The binder covered a lysine- and arginine-rich surface of the Nmd3 N-terminal domain-containing protein from a Candidatus Woesearchaeota archaeon. The site consisted of strands bearing hydrophobic side chains, a basic loop and a lysine from a nearby helix. All structures and outcomes described here were computed, and none was tested by experiment.

Target sequence: MEQYNRDTNQYFEGILQLRNPNGIVIDFINKQVANKGGVFISKRVKVINGLDLYFSSQKFLQNLGRKLQKVFGGELKISKKLFTKKRMTSRLVYRINVLFRLPTVKKGDTVRIRGEDFEILGMGRKVIGRSKETGKKEVLEYEELP

Starting design, a 65-residue helical minibinder: MSEEEREFYEKLAGLSPEVQRIVTSAINRLANGEISLKQAERIKLDAVEDDEALEAFLVYADTLQ

Modelled complex:
């Protein structure tokens, strides 16, 4: 059995770039981490309009990002980024970057997209709107929202 | 069975039989390569009045690409 002392204050496998957060979302994230066990946030960095949270687990962070979108709605982008190269093995070490941006609009709002007005009917893993010109439902993208 | 597939069939069961048939046909045709994702998204979305069920359909359809 190997014994290993790890400096948990510096260890991370990914970064959550949380944008336009509110207290409810932050509390949700903290509860998710607490309930999981064995996962921690090693560093919290305040940035313009948000927080960068450094997570000890890539898998947990990816699942958290998907859960945040499902529960709250918002833009979700997951990318893998080269972090460093291990000197002795020439192995590449990757970290993930998870962007989650809370929307500035809500269900029931009207937004103008491509010159057309849409009522937002739902925002979760998908954005569903209804065109005010045609009355028909359409799939919208989070990136198209103001 | 994936979470997306399970959620879709759970929501599907709450829809009218006619709507179930429309949505199931779209999923099968998409999975078989008979239609594109955009075509599946244009098939009678207004017939699905339950927006949570509609979301589950769209999410599951994405996984079939």
């Amino acid at each position: 059995m190997e014994q290993y002392n790890r400096d948990t204050n510096q260890y991370f496998e990914g970064i959550l770039q949380l944008r336009n957060p509110n207290g409810i979302v932050i509390d949700f994230i903290n509860k998710q981490v607490a309930n999981k066990g064995g996962v921690f946030i090693s560093k919290r960095v305040k940035v313009i309009n948000g927080l960068d949270l450094y997570f000890s687990s890539q898998k947990f962070l990816q699942n958290l990002g998907r859960k945040l979108q499902k529960v709250f709605g918002g833009e979700l982008k997951i990318s893998k980024k080269l972090f460093t190269k291990k000197r002795m093995t020439s192995r590449l070490v990757y970290r993930i970057n998870v962007l989650f941006r809370l929307p500035t609009v809500k269900k029931g709002d009207t937004v103008r997209i491509r010159g057309e007005d849409f009522e937002i009917l739902g925002m979760g893993r998908k954005v569903i709107g209804r065109s005010k010109e045609t009355g028909k439902k359409e799939v919208l993208e989070y990136e198209e929202l103001p | 069975m994936s979470e997306e597939e399970r959620e879709f069939y759970e929501k599907l069961a709450g829809l009218s039989p006619e709507v179930q048939r429309i949505v199931t046909s779209a999923i099968n045709r998409l999975a078989n390569g008979e239609i594109s994702l955009k075509q599946a998204e244009r098939i009678k979305l207004d017939a699905v009045e339950d927006d949570e069920a509609l979301e589950a359909f769209l999410v599951y359809a994405d996984t079939l690409q």

In the starting model, binder helix 4 lay across the site. Its E55 hydrogen-bonded to the loop backbone at target R125 and K126, while V59 rested against R125 and D62 paired with K126. Binder L54 and L58 together covered target I128 and V139, and binder D51 met target L121 and K137. From helix 1, E3 and E7 formed salt bridges with target K70, and E7 also reached target R125. Each step below modified the running best, initially this design.

Introducing E7P+E55D was predicted to lower binding, and the starting design was kept. The variant could not be placed reliably on the target. Proline removed the charge that had paired with target K70 and R125 and may have distorted helix 1, while aspartate shortened the side chain facing the loop. Their effects could not be separated.

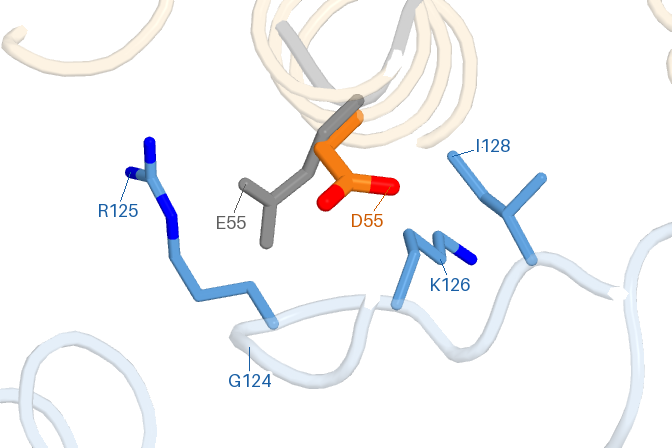
E55D is overlaid on the earlier pose near target G124, R125, K126 and I128, with the old side chain gray, the new one orange and target residues blue. Dashes in these pictures mark polar contacts in a single prediction; a bond that most other predictions lack is treated as absent in the text.

The E41V mutant looked like a wash in the prediction and was not retained. E41, in helix 3, had only grazed target V139, and valine made no lasting contact, consistent with a peripheral position. Binder E55 meanwhile traded its hydrogen bond to the target K126 backbone for a salt bridge with R125.

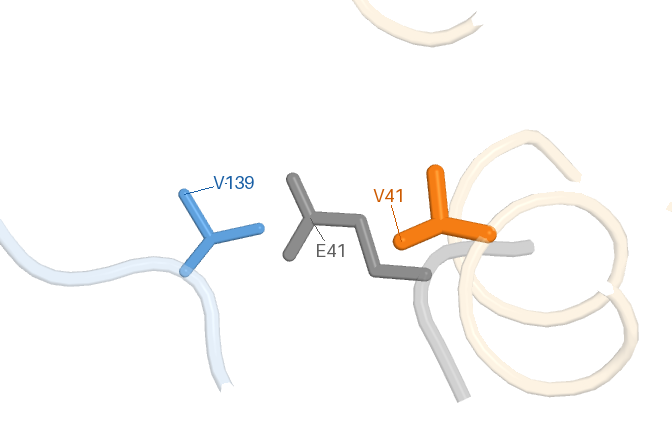
E41V is shown beside target V139.

After E7N+E41L+E49M, the binder was expected to hold the target more loosely than the running best did. No dependable pose emerged. Binder E41 and the loop residue E49 had made only marginal contacts, whereas E7 had bridged to target K70 and R125. Neutralizing E7 was therefore a plausible cause, though it was not isolated.

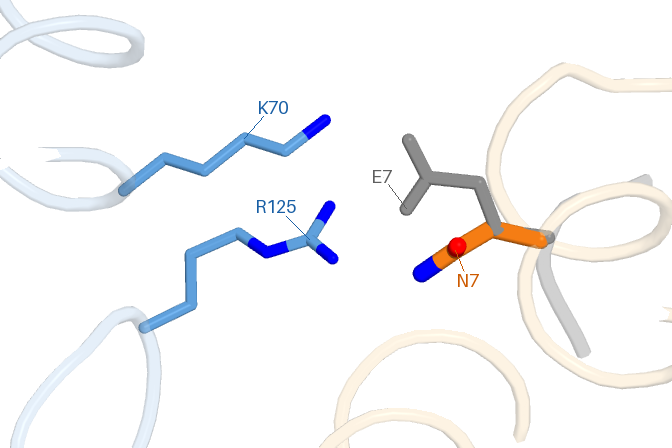
E7N is overlaid on the earlier pose with target K70 and R125.

Predicted affinity for the E41Q+D51T+E55K variant went down, and its placement was uncertain. Threonine could not reproduce the salt bridge from D51 to target K137, and lysine put a positive charge where E55 had met the basic loop. Removing three acids probably left the binder less suited to this surface.

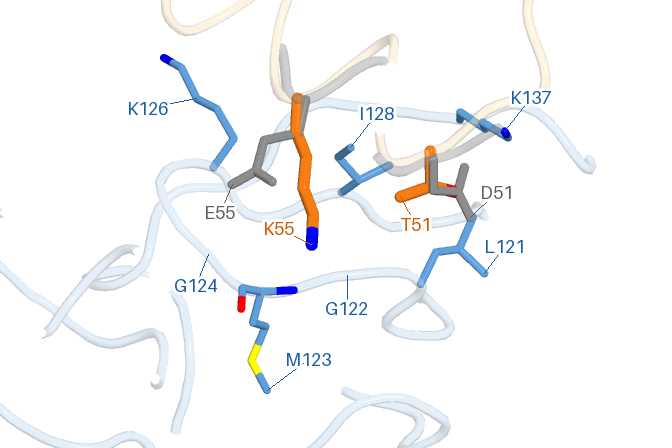
E55K and D51T are overlaid on the earlier pose with target L121, G124, K126, I128 and K137.

Incorporating D46E+E55M+V59R reduced computed affinity and left the binding mode unresolved. D46, in helix 3, had hydrogen-bonded to the backbone of target K137, a contact that a longer acid might not preserve. Methionine lacked the loop-binding carboxylate of E55, and arginine at 59 may have repelled target R125, against which valine had rested.

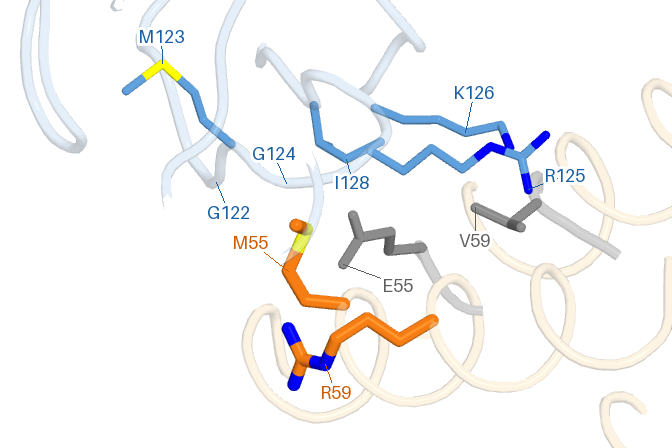
E55M and V59R are shown with target G124, R125, K126 and I128.

Introducing L45I+D51H+E55D raised predicted binding greatly, and this variant became the running best. In helix 3, L45 had only brushed target K137, but I45 made a backbone hydrogen bond to it and lay against K137, E138 and V139. H51 gave up the salt bridge to target K137, stayed against L121 and hydrogen-bonded to its backbone. D55 kept the loop hydrogen bonds and added a salt bridge with target R125.

Elsewhere, binder R42 reached the target K137 backbone, E3 lost target K70, and L58 left target I128 and V139. Closer engagement of the strand by helix 3 may have outweighed these losses, but no single substitution could be credited.

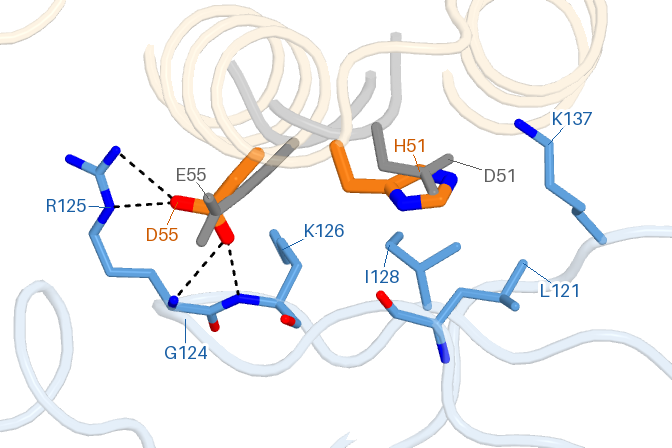
E55D and D51H are shown with target L121, G124, R125, K126, I128 and K137.

The D55E mutant looked like a large setback in the model. Aspartate had engaged both the loop backbone and the charge of target R125, whereas glutamate gave no reliable pose. The extra methylene apparently fitted poorly in this particular background.

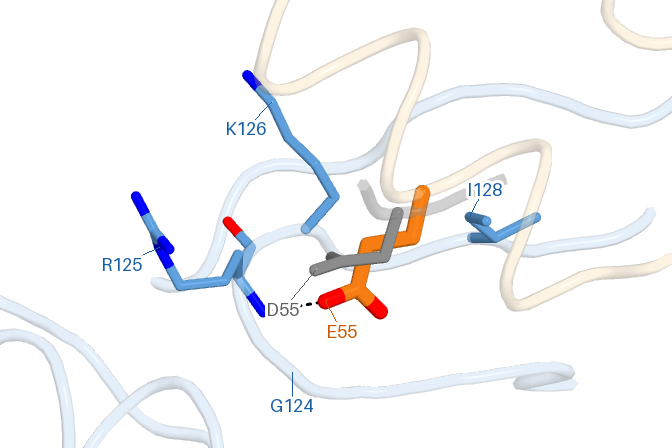
D55E is shown with target G124, R125, K126 and I128.

After E49P+D55E, the modelled binder held on far more loosely than the running best. P49, like the glutamate before it, scarcely met target K137. E55 lay along the loop and bonded to the target R125 backbone, but lacked the salt bridge and K126 hydrogen bond of D55. Binder E7 also lost target R125, and I45 lost target E138, suggesting a shift across the interface.

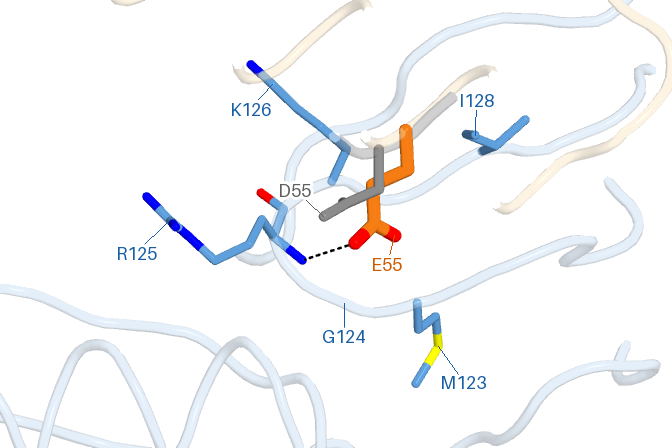
D55E is shown with target M123, G124, R125, K126 and I128.

Predicted affinity for the E41Q+D55E+A56Q variant fell sharply, with no trustworthy pose. E41 had rested on target V139, and A56, in helix 4, had lightly touched target R125. D55E alone had already been very costly in this background, so the effect of the glutamines remained unknown.

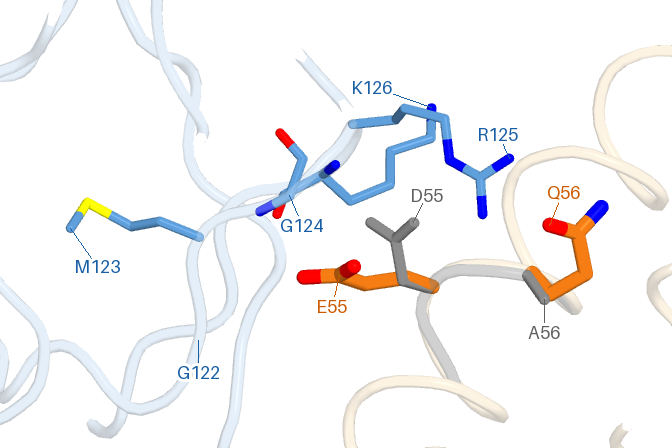
D55E and A56Q are overlaid on the earlier pose with target G122 through K126.

Incorporating I45L+E49P boosted computed affinity, and both substitutions were carried forward. L45 made the same backbone hydrogen bond and covered the same target residues, K137 through V139, as isoleucine had. P49 stayed at the margin. The contacts did not explain the gain, although leucine generally suits a helix better than isoleucine and proline may have stiffened the binder loop.

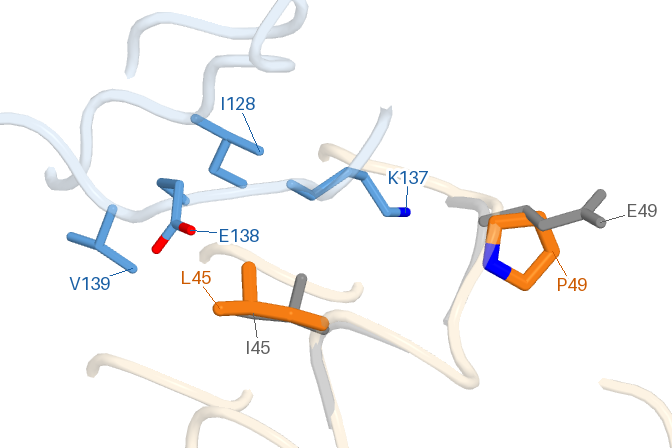
I45L and E49P are shown with target I128, K137, E138 and V139.

Introducing D55E into this background was predicted to raise binding, giving a new running best. Glutamate lost the hydrogen bond to the target K126 backbone but still lay along the loop, and this time it kept the salt bridge with R125. The variant differed from the earlier E49P+D55E design only in having leucine rather than isoleucine at 45, which suggested that the preferred acid length depended on how helix 3 was seated.

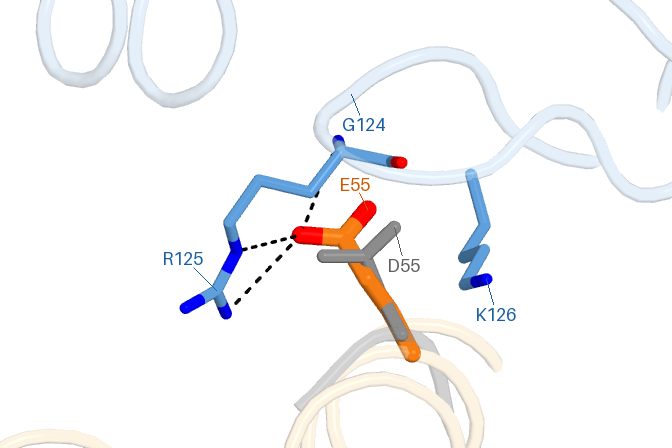
D55E is shown with target G124, R125 and K126.

The R42G+L45F+E55L mutant looked much weaker in the prediction and could not be positioned with confidence. Glycine removed the arginine that had bonded to the target K137 backbone and paired with E138. Phenylalanine added bulk where L45 had fitted against the strand, and leucine could not make the polar loop contacts of E55. Any of these might have contributed.

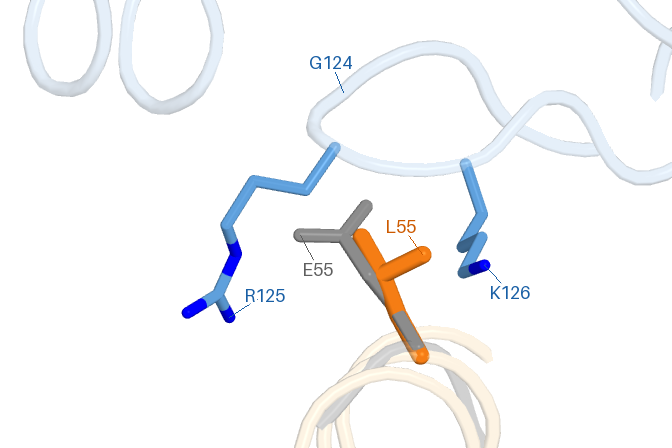
E55L is overlaid on the earlier pose with target G124, R125 and K126.

After N28R+L58F, the binder was expected to grip far less tightly than the running best. Position 28, in helix 2, had no persistent target contact before or after. F58 kept the contact with target K126 and added V139, but the salt bridges from binder E7 and E55 to target R125, and from R42 to target E138, disappeared. The larger ring may have displaced the binder, although N28R could not be ruled out.

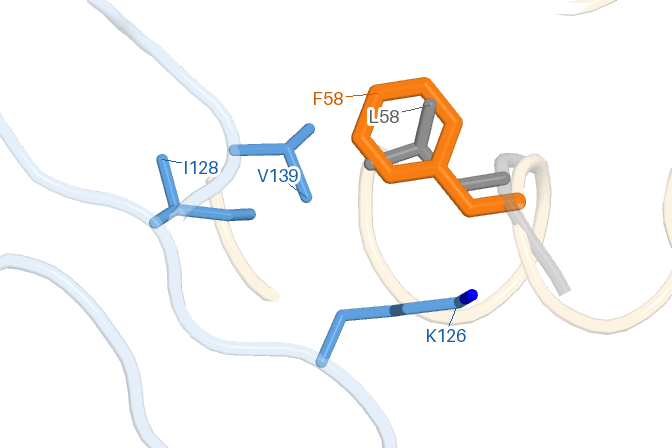
L58F is shown with target K126, I128 and V139.

Predicted affinity for the S36T+E55L variant dropped steeply, and no clear pose was obtained. S36 lay in a binder loop without stable target contact. The likelier cause was therefore leucine at 55, which could neither hydrogen-bond to the target R125 backbone through its side chain nor pair with that residue's charge.

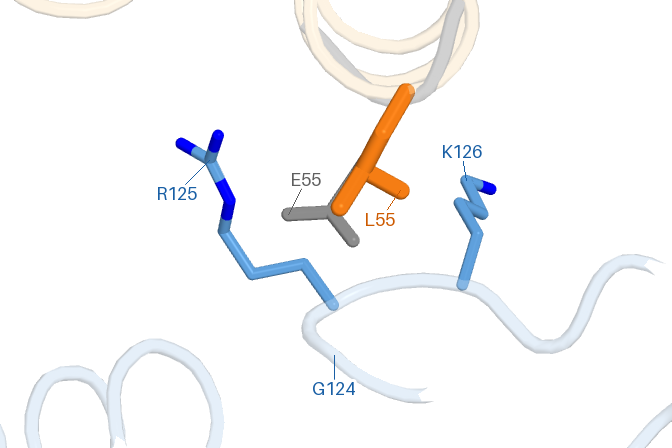
E55L is superimposed on the earlier pose beside target G124, R125 and K126.

Incorporating K44M boosted modelled affinity, and the variant became the running best. Neither lysine nor methionine at this helix 3 position engaged the target steadily. Binder L58 nevertheless regained target I128 and V139, while E41 left V139. The effect was presumably indirect, perhaps through altered helix packing or reduced positive charge near a basic surface.

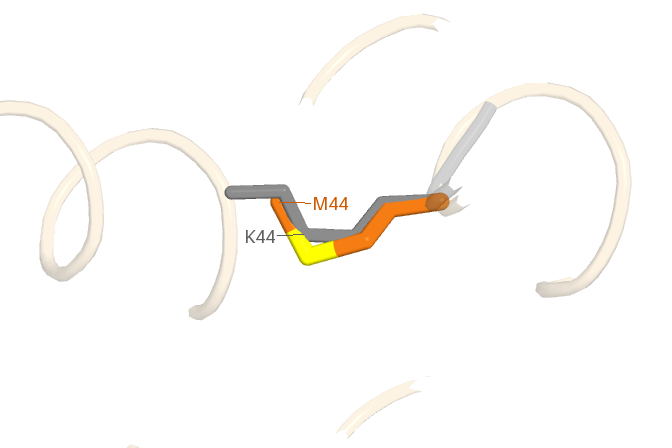
K44M is shown with no target residue close enough to be drawn.

Introducing E55K was predicted to lower binding greatly. Lysine touched target I128 in place of the loop, giving up the hydrogen bond and salt bridge to R125, and binder E7 lost its own bridge to that arginine. Repulsion from target R125 and K126 was a likely explanation.

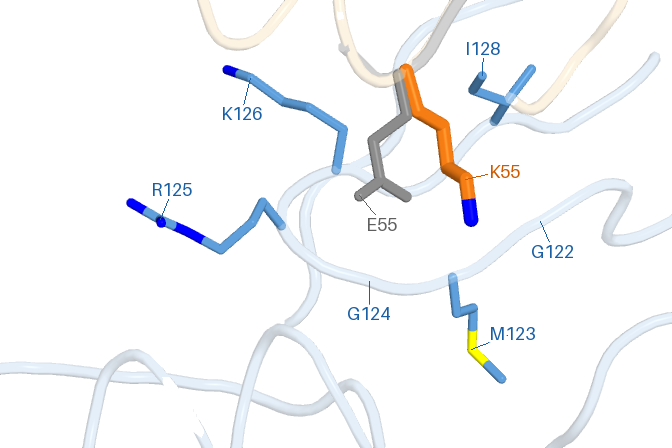
E55K is shown with target G122 through K126 and I128.

The H51E mutant looked essentially unchanged in predicted binding, so histidine was kept. Both side chains rested against target L121, and glutamate did not recover the salt bridge to K137 made by the original aspartate. This contact appeared to tolerate either chemistry.

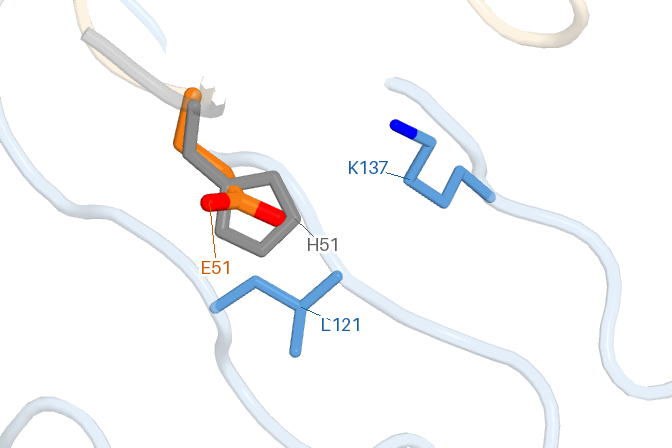
H51E is shown with target L121 and K137.

After L58Y, the modelled binder held the target far more loosely than the running best did. Tyrosine contacted target K126, I128 and V139, as leucine had. However, binder E7 and E55 both lost their salt bridges to target R125, and E55 drew away from K126. The resemblance to the phenylalanine variant suggested that an aromatic ring here was too bulky to leave the loop contacts intact.

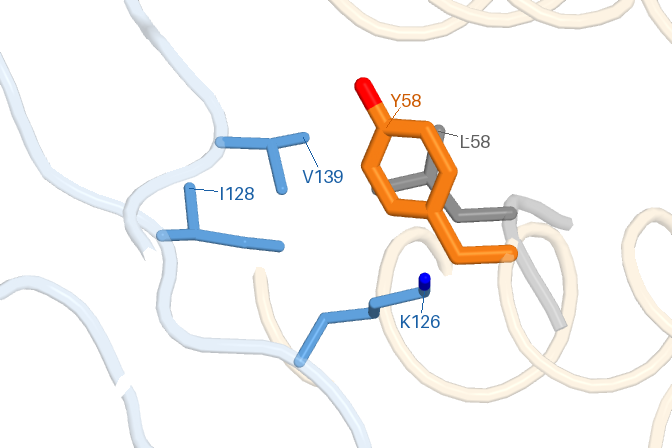
L58Y is shown with target K126, I128 and V139.

Predicted affinity for the V59I variant went down, and valine was retained. Both residues lay against target R125 and K126, so the contacts offered no explanation. There may have been little room for an additional carbon.

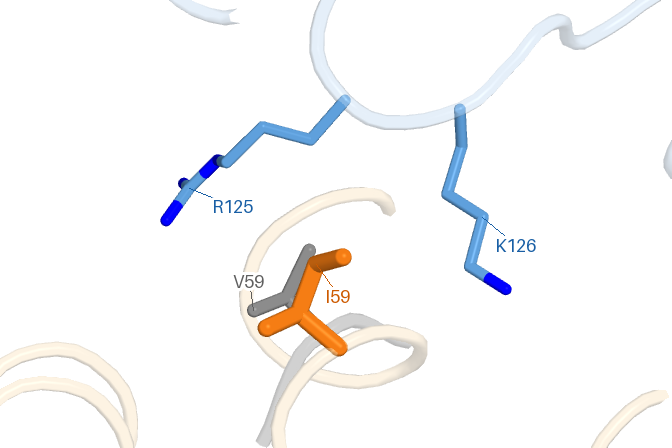
V59I is shown with target R125 and K126.

The best design overall carried K44M+E49P+D51H. It was predicted to bind far better than the starting design, and its interface was modelled with confidence.

Final sequence: MSEEEREFYEKLAGLSPEVQRIVTSAINRLANGEISLKQAERIMLDAVPDHEALEAFLVYADTLQ

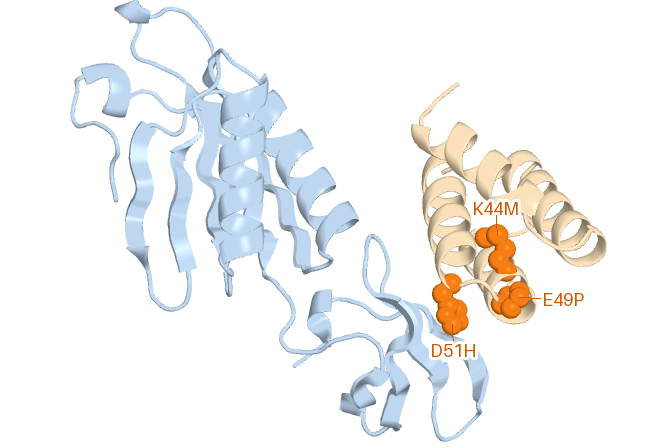
The final complex is shown with the target pale blue, the binder pale orange and side chains that differ from the start as orange spheres.

Taken together, the predictions favored a binder that met the basic loop with acids and the strands with aliphatic side chains. Binder position 55 called for a carboxylate engaging the backbone and charge of target R125, with glutamate preferred alongside L45 and P49, and aspartate alongside I45. Binder E7, D62 and E3 added salt bridges to target R125, K126 and K70, respectively. Binder R42, L45 and V48 held the strand around target K137, while L54 and L58 covered the hydrophobic patch at target I128 and V139. Histidine or glutamate served at 51, and methionine was preferred to lysine at 44 despite making no steady contact. The predictions disfavored lysine at 55, tyrosine at 58 and isoleucine at 59, along with combinations that removed E7, made 55 hydrophobic or put phenylalanine at 58.